# Redesigning a minibinder against the bacterial co-chaperonin GroES

GroES target sequence: MKFSPLHDRILVKPVDAETKTKGGIIIPDTAQEKPMQADVVAVGKGRRLEDGRLVPIGVKVGDRILYGKWSGTEVKLAGVDHVILKEEDLFGVVG

Starting binder sequence: GLRNVRLRRRGDIVTLSGELVEPDGEVIEFRKTQPYAPSIPFREVFRILAAEYAIDARDADPEFDGNTLRFEARARSSDLAKMRAALGIEQ

The two are predicted to dock like this:
């Protein structure tokens, strides 16, 4: 199956919350109120303005982004969880 | 087509979920979870979300279990392109 986000939509793969990491760092469930992180796997062609111009998406495949906990729609593609976001749902790029 | 579409409310959290079945038989499971103030009537929440995802509410088949309002909507076999656009999916 070929998946390409439309317009200003962005397909991301969420970074799982870790309960324990190197050195025993724990991310508790209370952190679910913080912004979520995800890696960009596909981007749409951009947002269409009312005059017809196309504004390209401001992120690229491979970027790690922050987004709101309640943003987007979860989808499972080929057994792997993803989220479809609008560009406006992004808080920023972390690296 | 759409199948197994369900809207469930627990407190101030509402979840809309379902399965988009591709022509080749592959299934895309989707889920949208978000808060809504408890003062907003459940039927109004359903109306807003159904419109957002192009779900025909006339096929809704609600179920109530006494402790939690659950509402399972059967999406009519509908224009697949409309649902794909609502999800932001090209195909």
């Amino acid at each position: 199956m070929k998946f390409s986000p439309l317009h200003d939509r962005i397909l991301v793969k969420p970074v799982d919350a870790e309960t324990k990491t190197k050195g025993g760092i724990i991310i508790p469930d209370t952190a679910q109120e913080k912004p979520m992180q995800a890696d960009v796997v596909a981007v749409g062609k951009g947002r269409r303005l009312e005059d017809g111009r196309l504004v390209p998406i401001g992120v690229k495949v491979g970027d790690r982004i922050l987004y709101g906990k309640w943003s987007g729609t979860e989808v499972k593609l080929a057994g792997v969880d993803h989220v479809i976001l609008k560009e406006e749902d992004l808080f920023g790029v972390v690296g | 087509g759409l199948r197994n579409v369900r809207l469930r409310r627990r407190g101030d959290i509402v979840t809309l979920s379902g399965e988009l079945v591709e022509p080749d038989g592959e299934v895309i499971e989707f889920r949208k979870t978000q808060p809504y103030a408890p003062s907003i009537p459940f039927r109004e929440v359903f109306r807003i979300l159904a419109a957002e995802y192009a779900i025909d509410a006339r096929d809704a088949d609600p179920e109530f279990d006494g402790n939690t309002l659950r509402f399972e909507a059967r999406a009519r076999s509908s224009d697949l392109a409309k649902m794909r656009a609502a999800l932001g999916i090209e195909q």

All structures and binding effects described here were computed rather than measured.

## Design 1

Predicted affinity for the target fell after the binder substitutions Glu29→Asp/Tyr53→Phe/Glu90→Asn. In the starting design, Glu29 on strand 4 and Glu90 in the C-terminal tail made backbone hydrogen bonds with target Lys76 and Ser4, respectively, while Tyr53 on helix 1 hydrogen-bonded to target Thr73.

The variant could not be placed reliably on GroES. Removing the tyrosine hydroxyl or shortening the other side chains may have contributed. The starting design remained the incumbent, the best design so far.

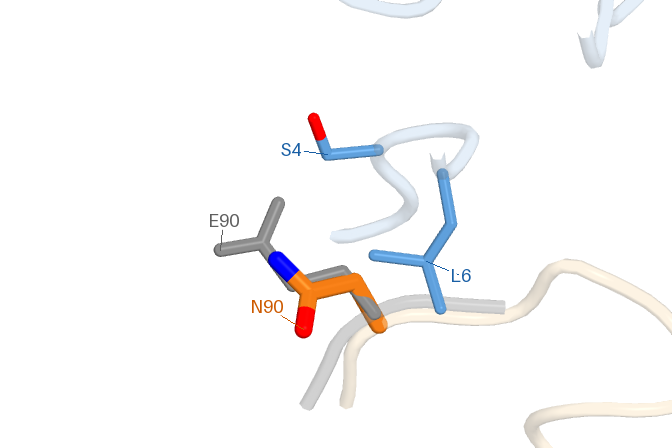
Glu90→Asn beside target Ser4 and Leu6, with the old side chain gray, the new one orange and target residues blue. Throughout, dashed lines are the polar contacts of just the one model drawn; the text counts only contacts that most of the models share.

## Design 2

For the Glu26→Asp/Arg31→Phe/Ala85→Ser variant, binding was expected to be on par with the incumbent's. On binder strand 4, Asp26 lost the glutamate's contact with target Met1. Phe31 gave up a salt bridge to target Glu74 but kept the packing and backbone hydrogen bond, suggesting that the charge pair was dispensable. Binder position 85 stayed peripheral, and binder Ile89 lost contact with target Ile84. The substitutions were not kept.

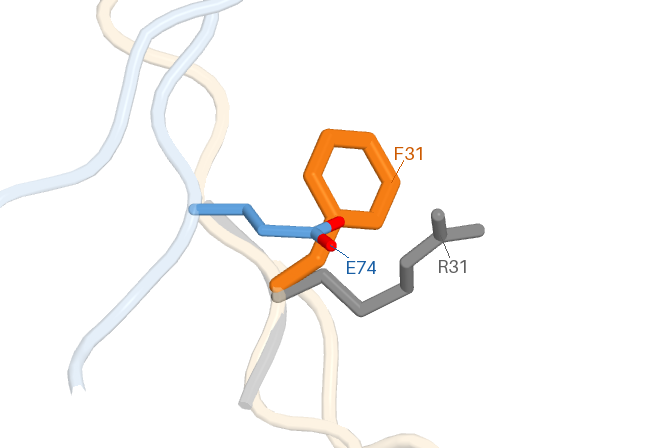
Arg31→Phe beside target Glu74.

## Design 3

The Ala57→Val/Leu69→Ala/Glu90→Gln variant was predicted to bind less tightly than the incumbent and was set aside. Of the original residues, only Glu90 had steadily engaged the target, at Ser4 and Leu6. No dependable binding arrangement emerged. Trimming Leu69 on binder strand 5 might have loosened the fold, but its effect could not be separated from the others.

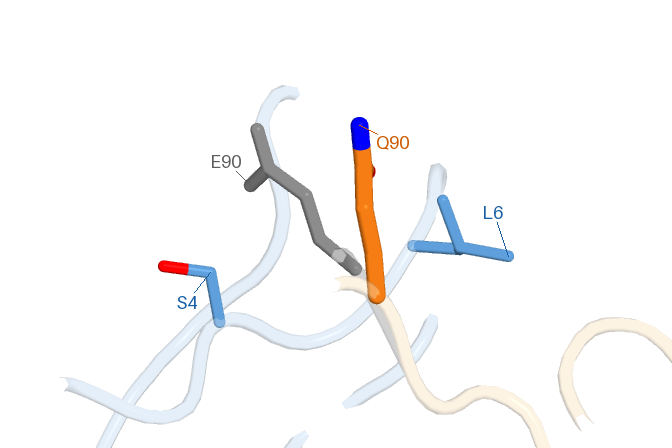
Glu90→Gln beside target Ser4 and Leu6.

## Design 4

The modelled effect of Ile28→Val/Lys32→Glu/Ala85→Asp was a large drop in target engagement, so the incumbent stayed. Binder Ile28 had rested against target Val75 and Leu77, and binder Lys32 had hydrogen-bonded to the backbone of target Trp70 and Gly72.

The new contacts were uncertain, but chemistry offered a possible reason. Lysine can donate hydrogen bonds to backbone carbonyls, whereas charged glutamate cannot, and valine supplies less hydrophobic surface than isoleucine.

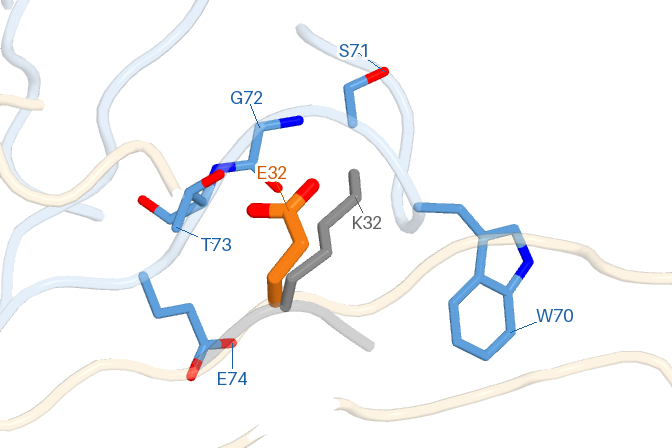
Lys32→Glu laid onto the incumbent's pose, with target Trp70 through Glu74.

## Design 5

Computed affinity after Glu29→Arg/Ala85→Asp/Gly88→Gln was greatly reduced, and the design was dropped. Binder Glu29 had lain against target Lys76, where arginine would bring like charges together. Binder Gly88, just past helix 2, had shared a backbone hydrogen bond with target Leu6. Glycine allows backbone angles that other residues resist, so glutamine may have distorted the tail, although there was no reliable complex to check.

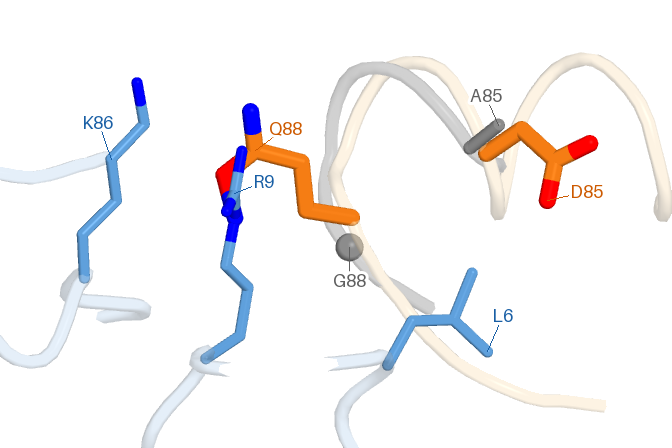
Gly88→Gln and Ala85→Asp with target Leu6, Arg9 and Lys86.

## Design 6

For Pro62→Ile/Arg84→Leu/Glu90→Gln, binding was expected to be far stronger than the incumbent's. On binder helix 2, Arg84 had made no lasting target contact, whereas Leu84 packed against target Phe3, a natural pairing of nonpolar side chains. Binder Gln90 kept the backbone hydrogen bond to target Ser4 and the packing against Leu6, while loop position 62 stayed off the interface.

Elsewhere, binder Glu22 gained a salt bridge to target Lys2, and binder Ile89 and Gln91 reached target Ser4 and Phe3, respectively. The packing on target Val75 and the salt bridge to target Glu74 were lost. Better coverage of the target's N-terminal segment plausibly explained the gain, though no substitution was tested alone. All three passed into the new incumbent.

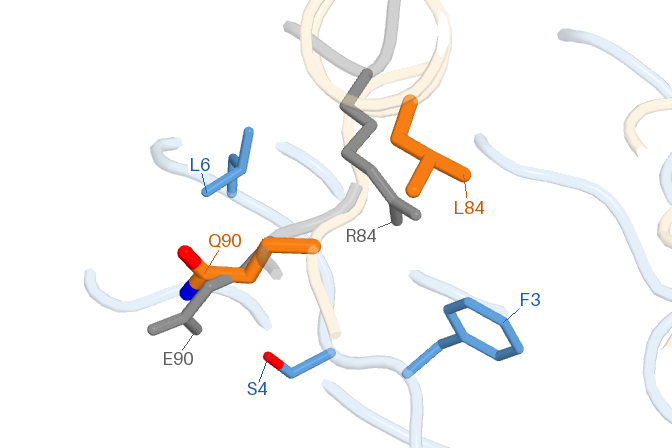
Glu90→Gln and Arg84→Leu with target Phe3, Ser4 and Leu6.

## Design 7

The Phe30→Lys/Arg31→His/Ile89→Phe variant was predicted to bind much less tightly than the incumbent and was discarded. Binder Ile89 had fitted among target Phe3, Ser4 and Ile84, Arg31 had paired with target Glu74, and Phe30 had only grazed the target. The variant's placement was unresolved. A rigid ring at position 89 may have been too bulky, or lysine at position 30 may have unsettled strand 4.

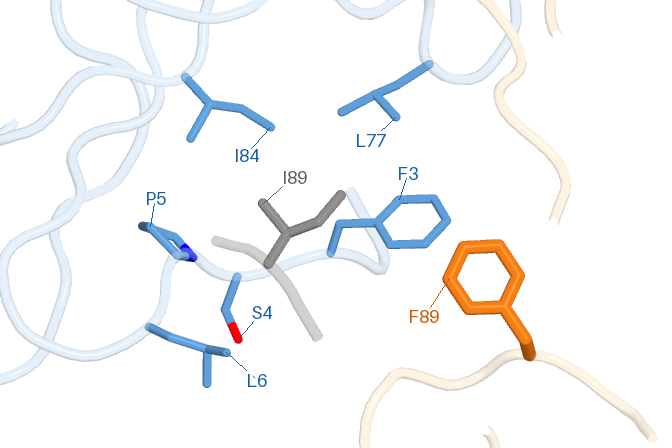
Ile89→Phe laid onto the incumbent's pose, with target Phe3 through Leu6, Leu77 and Ile84.

## Design 8

Glu29→Gln/Pro35→Glu/Leu87→Gln sharply reduced modelled target engagement, leaving the incumbent in place. Binder Glu29, Pro35 and Leu87 had packed against target Lys76, Trp70 and Thr73, respectively. No trustworthy complex was obtained, but making positions 35 and 87 polar could have removed useful nonpolar packing.

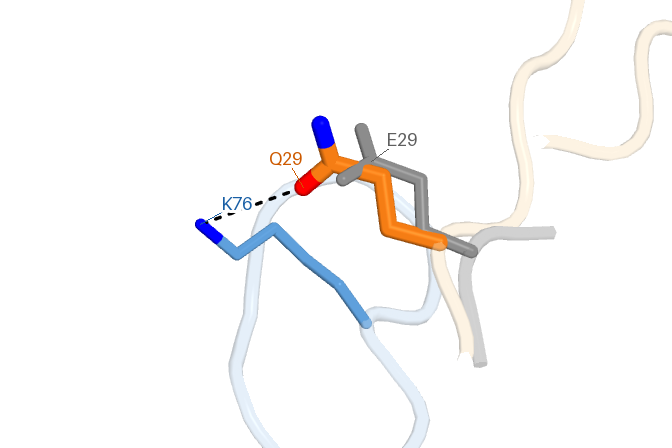
Glu29→Gln beside target Lys76.

## Design 9

Predicted affinity after Glu22→Arg/Met83→Leu/Gln90→Glu fell steeply, and the incumbent stood. Arg22 on binder strand 3 lost the salt bridge to target Lys2, and position 83 remained out of contact. Binder Glu90 packed against target Ser4 and Leu6 but lacked the backbone hydrogen bond, while its neighbours Ile89 and Gln91 let go of target Ser4 and Phe3, respectively.

A regained salt bridge to target Glu74 and hydrogen bond to target Arg9 did not compensate. A looser tail was a plausible cause, although glutamate at position 90 had supported the backbone bond in the starting design.

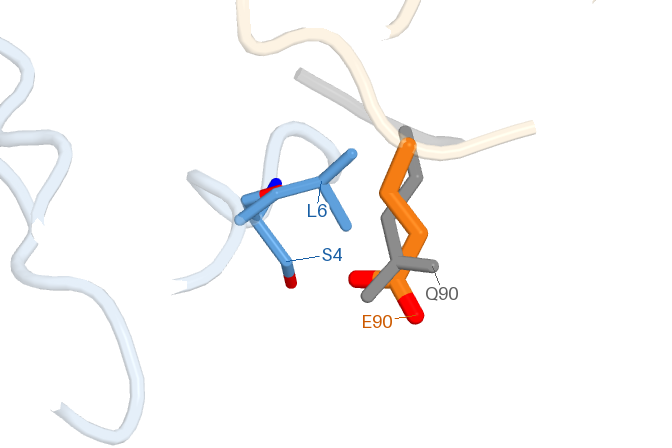
Gln90→Glu beside target Ser4 and Leu6.

## Design 10

For Arg31→Lys/Gln34→Ser/Ala85→Leu, binding was expected to be weaker than the incumbent's, so none was retained. Binder Lys31 preserved the backbone bond and packing with target Glu74 and added a salt bridge. Binder positions 34 and 85 still only brushed target Trp70 and Leu6. These contacts did not explain the decline.

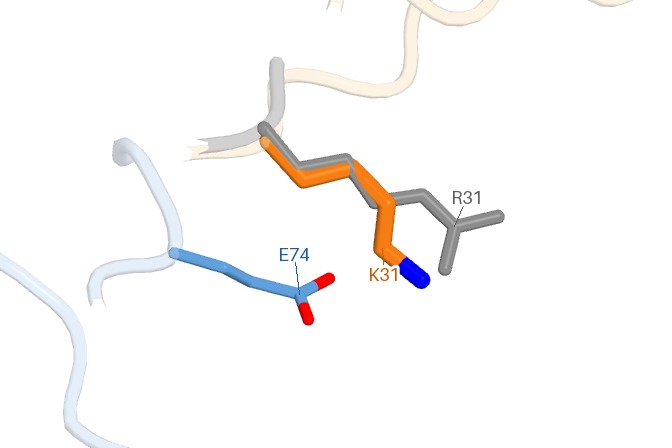
Arg31→Lys beside target Glu74.

## Design 11

The Thr33→Ile/Leu84→Ala/Leu87→Phe variant was predicted to bind far less tightly than the incumbent and was rejected. Binder Thr33, Leu84 and Leu87 had touched target Trp70, Phe3 and Thr73, respectively. Alanine may have been too short to reach target Phe3, and the larger residues may have crowded their sites, but the new geometry was too uncertain to tell.

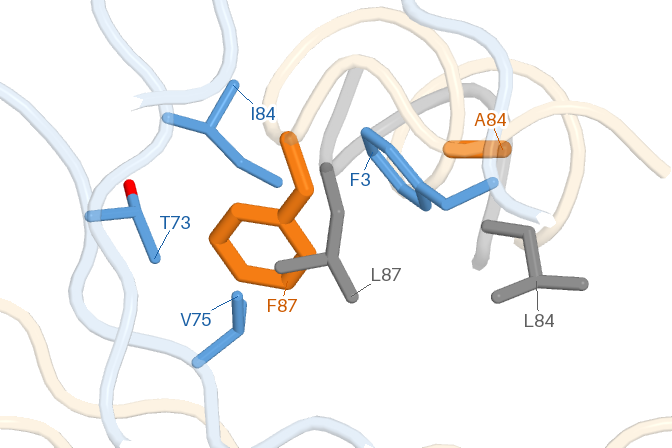
Leu87→Phe and Leu84→Ala with target Phe3, Thr73, Val75 and Ile84.

## Design 12

Glu22→Asp/Ala75→Met/Leu80→Ile improved computed target engagement. The binder's shorter Asp22 lost the salt bridge to target Lys2, which therefore appeared nonessential. Neither loop position 75 nor helix 2 position 80 steadily touched the target before or after, although binder Ile28 regained contact with target Val75. The substituted residues' own contacts did not account for the gain, which may have been indirect. This design became the incumbent.

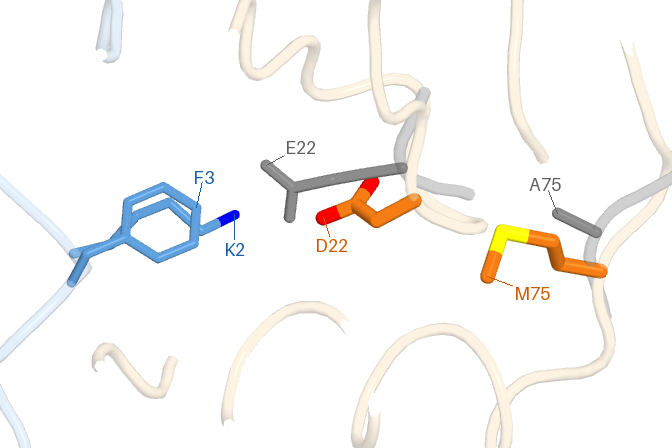
Glu22→Asp and Ala75→Met with target Lys2 and Phe3.

## Design 13

Modelled affinity after Ala86→Val/Ile89→Val/Gln90→Met was much lower, and the incumbent was kept. Binder Val89 still touched target Phe3 but no longer reached target Ser4 or Ile84, while Met90 preserved the glutamine's contacts. A backbone hydrogen bond to target Arg9 shifted from binder Leu87 to Val86, and binder Gln91 lost target Phe3. The pattern suggested that valine underfilled the site at position 89.

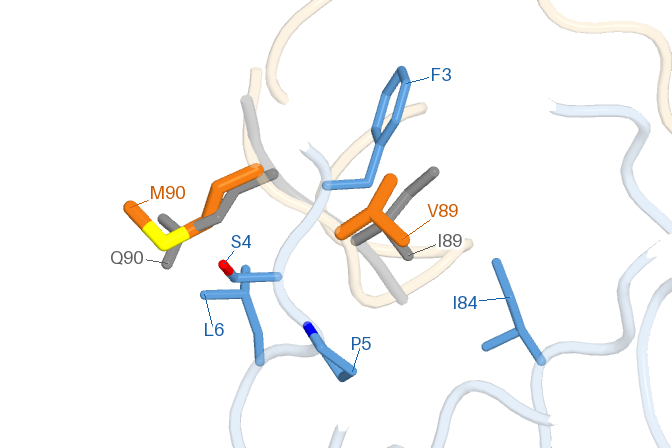
Ile89→Val and Gln90→Met with target Phe3 through Leu6 and Ile84.

## Design 14

For Glu26→Asn/Ile28→Arg/Glu29→Leu, binding was expected to be far weaker than the incumbent's, and the design went no further. Binder Glu26 had no steady target contact by this stage, but Ile28 lay against target Phe3, Val75 and Leu77, and Glu29 paired with target Lys76. The variant found no convincing placement, possibly because burying a charged arginine in that hydrophobic patch was costly.

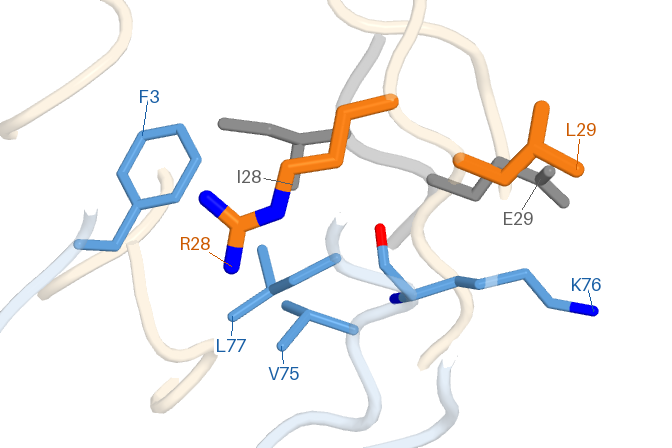
Ile28→Arg and Glu29→Leu laid onto the incumbent's pose, with target Phe3, Val75, Lys76 and Leu77.

## Design 15

The Arg31→Ser/Ile89→Gly/Gln91→Glu variant was predicted to bind much more weakly than the incumbent and was not adopted. Its contacts could not be assigned reliably. Glycine removed the side chain that had met target Phe3, Ser4 and Ile84, a likely penalty. Serine also offered less surface to target Glu74, and glutamate put a charge where binder Gln91 had touched target Phe3.

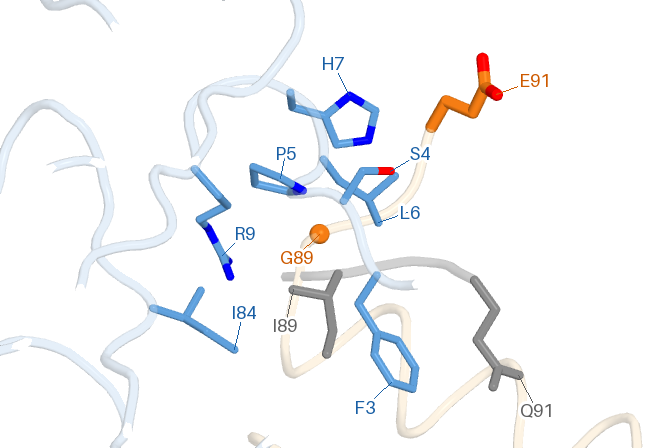
Ile89→Gly and Gln91→Glu laid onto the incumbent's pose, with target Phe3 through His7, Arg9 and Ile84.

## Design 16

The computed effect of Glu29→Arg/Lys32→Gly/Gln90→Leu was a large loss of target engagement, so the incumbent remained. Binder Glu29 and Gln90 had paired through their backbones with target Lys76 and Ser4. The new arrangement was uncertain, but glycine could not reproduce the lysine's side-chain hydrogen bonds to target Trp70 and Gly72, and it may have made strand 4 too flexible. Arginine near target Lys76 was again a possible liability.

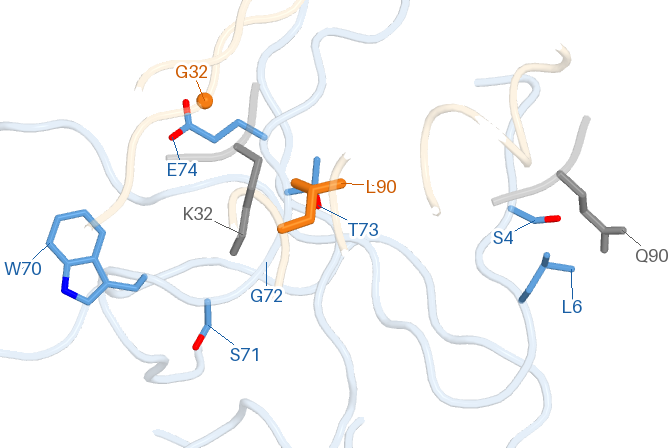
Gln90→Leu and Lys32→Gly laid onto the incumbent's pose, with target Ser4, Leu6 and Trp70 through Glu74.

## Design 17

Predicted affinity rose after Leu7→Phe/Pro23→Asp/Ser78→Ala. These binder positions, in strand 2, a loop and helix 2, had no persistent target contacts before or after, so the interface offered no explanation. Alanine's preference for helices or fuller internal packing by phenylalanine might have steadied the fold. All three were carried into the new incumbent.

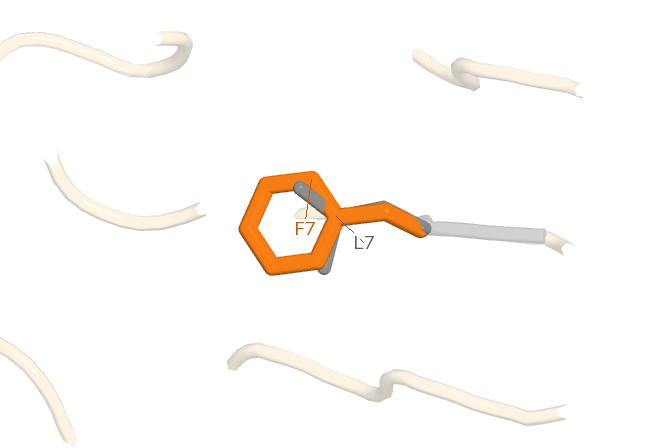
Leu7→Phe, with no target residue close enough to be drawn.

## Design 18

For Glu26→Val/Val27→Gln/Gly88→Arg, binding was expected to be much weaker than the incumbent's, and the substitutions were dropped. Binder position 26 stayed out of contact, and position 27 remained marginal. Binder Arg88 kept the backbone bond to target Leu6 but pressed against the similarly charged target Arg9. Binder Leu87 lost its hydrogen bond to that arginine, and binder Ile89 slipped off target Ser4. Repulsion, perhaps with the loss of glycine's flexibility, could have displaced the tail.

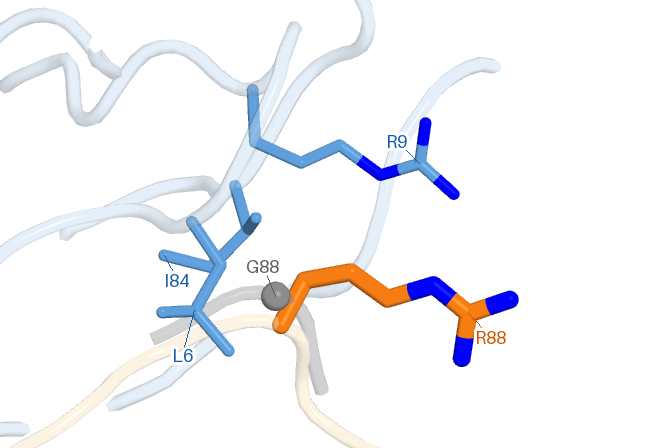
Gly88→Arg with target Leu6, Arg9 and Ile84.

## The final design and what GroES asked of it

Design 17 was the best overall, with far stronger predicted binding than the start. It combined Pro62→Ile/Arg84→Leu/Glu90→Gln, Glu22→Asp/Ala75→Met/Leu80→Ile and Leu7→Phe/Pro23→Asp/Ser78→Ala.

Final binder sequence: GLRNVRFRRRGDIVTLSGELVDDDGEVIEFRKTQPYAPSIPFREVFRILAAEYAIDARDADIEFDGNTLRFEARMRSADIAKMLAALGIQQ

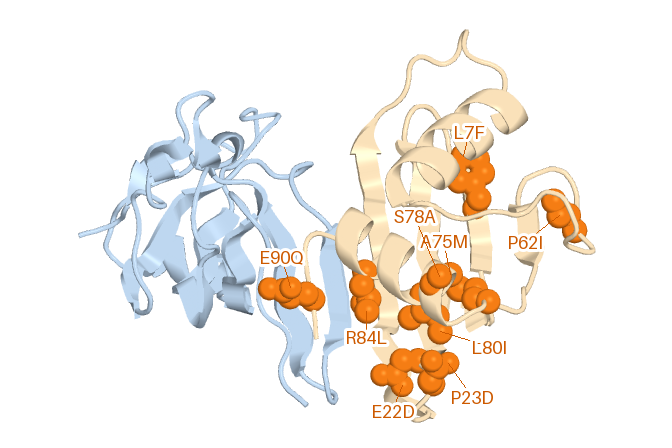
The final complex, with the target pale blue, the binder pale orange and side chains that differ from the start as orange spheres.

The final interface was modelled with confidence. Most retained substitutions lay outside it, and even binder Leu84 no longer showed steady packing on target Phe3. Because substitutions always came in groups, preferences at single positions remained inferences.

The predictions favored two anchors. The first was binder strand 4, whose backbone at positions 29 and 31 paired with target Lys76 and Glu74. It was supported by a hydrophobic Ile28 against target Phe3, Val75 and Leu77, and by a hydrogen-bond donor, Lys32, for the backbone of target Trp70 and Gly72. Binder Ile13, Thr33 and Pro35 offered uncharged surface to target Trp70, while binder Tyr53 hydrogen-bonded to target Thr73.

The second was the binder's C-terminal end, where the backbones of Leu87, Gly88 and Gln90 bonded to target Arg9, Leu6 and Ser4. Here the predictions favored glycine at 88, isoleucine at 89 against target Phe3 and Ile84, and neutral glutamines at 90 and 91 against target Leu6 and Phe3.

They disfavored designs that put charge at binder position 28, removed Lys32, resized Ile89 or replaced Gly88, including with a positive residue beside target Arg9. Salt bridges to target Lys2 and Glu74 appeared optional, so the features to protect were backbone pairing and well-fitted hydrophobic packing.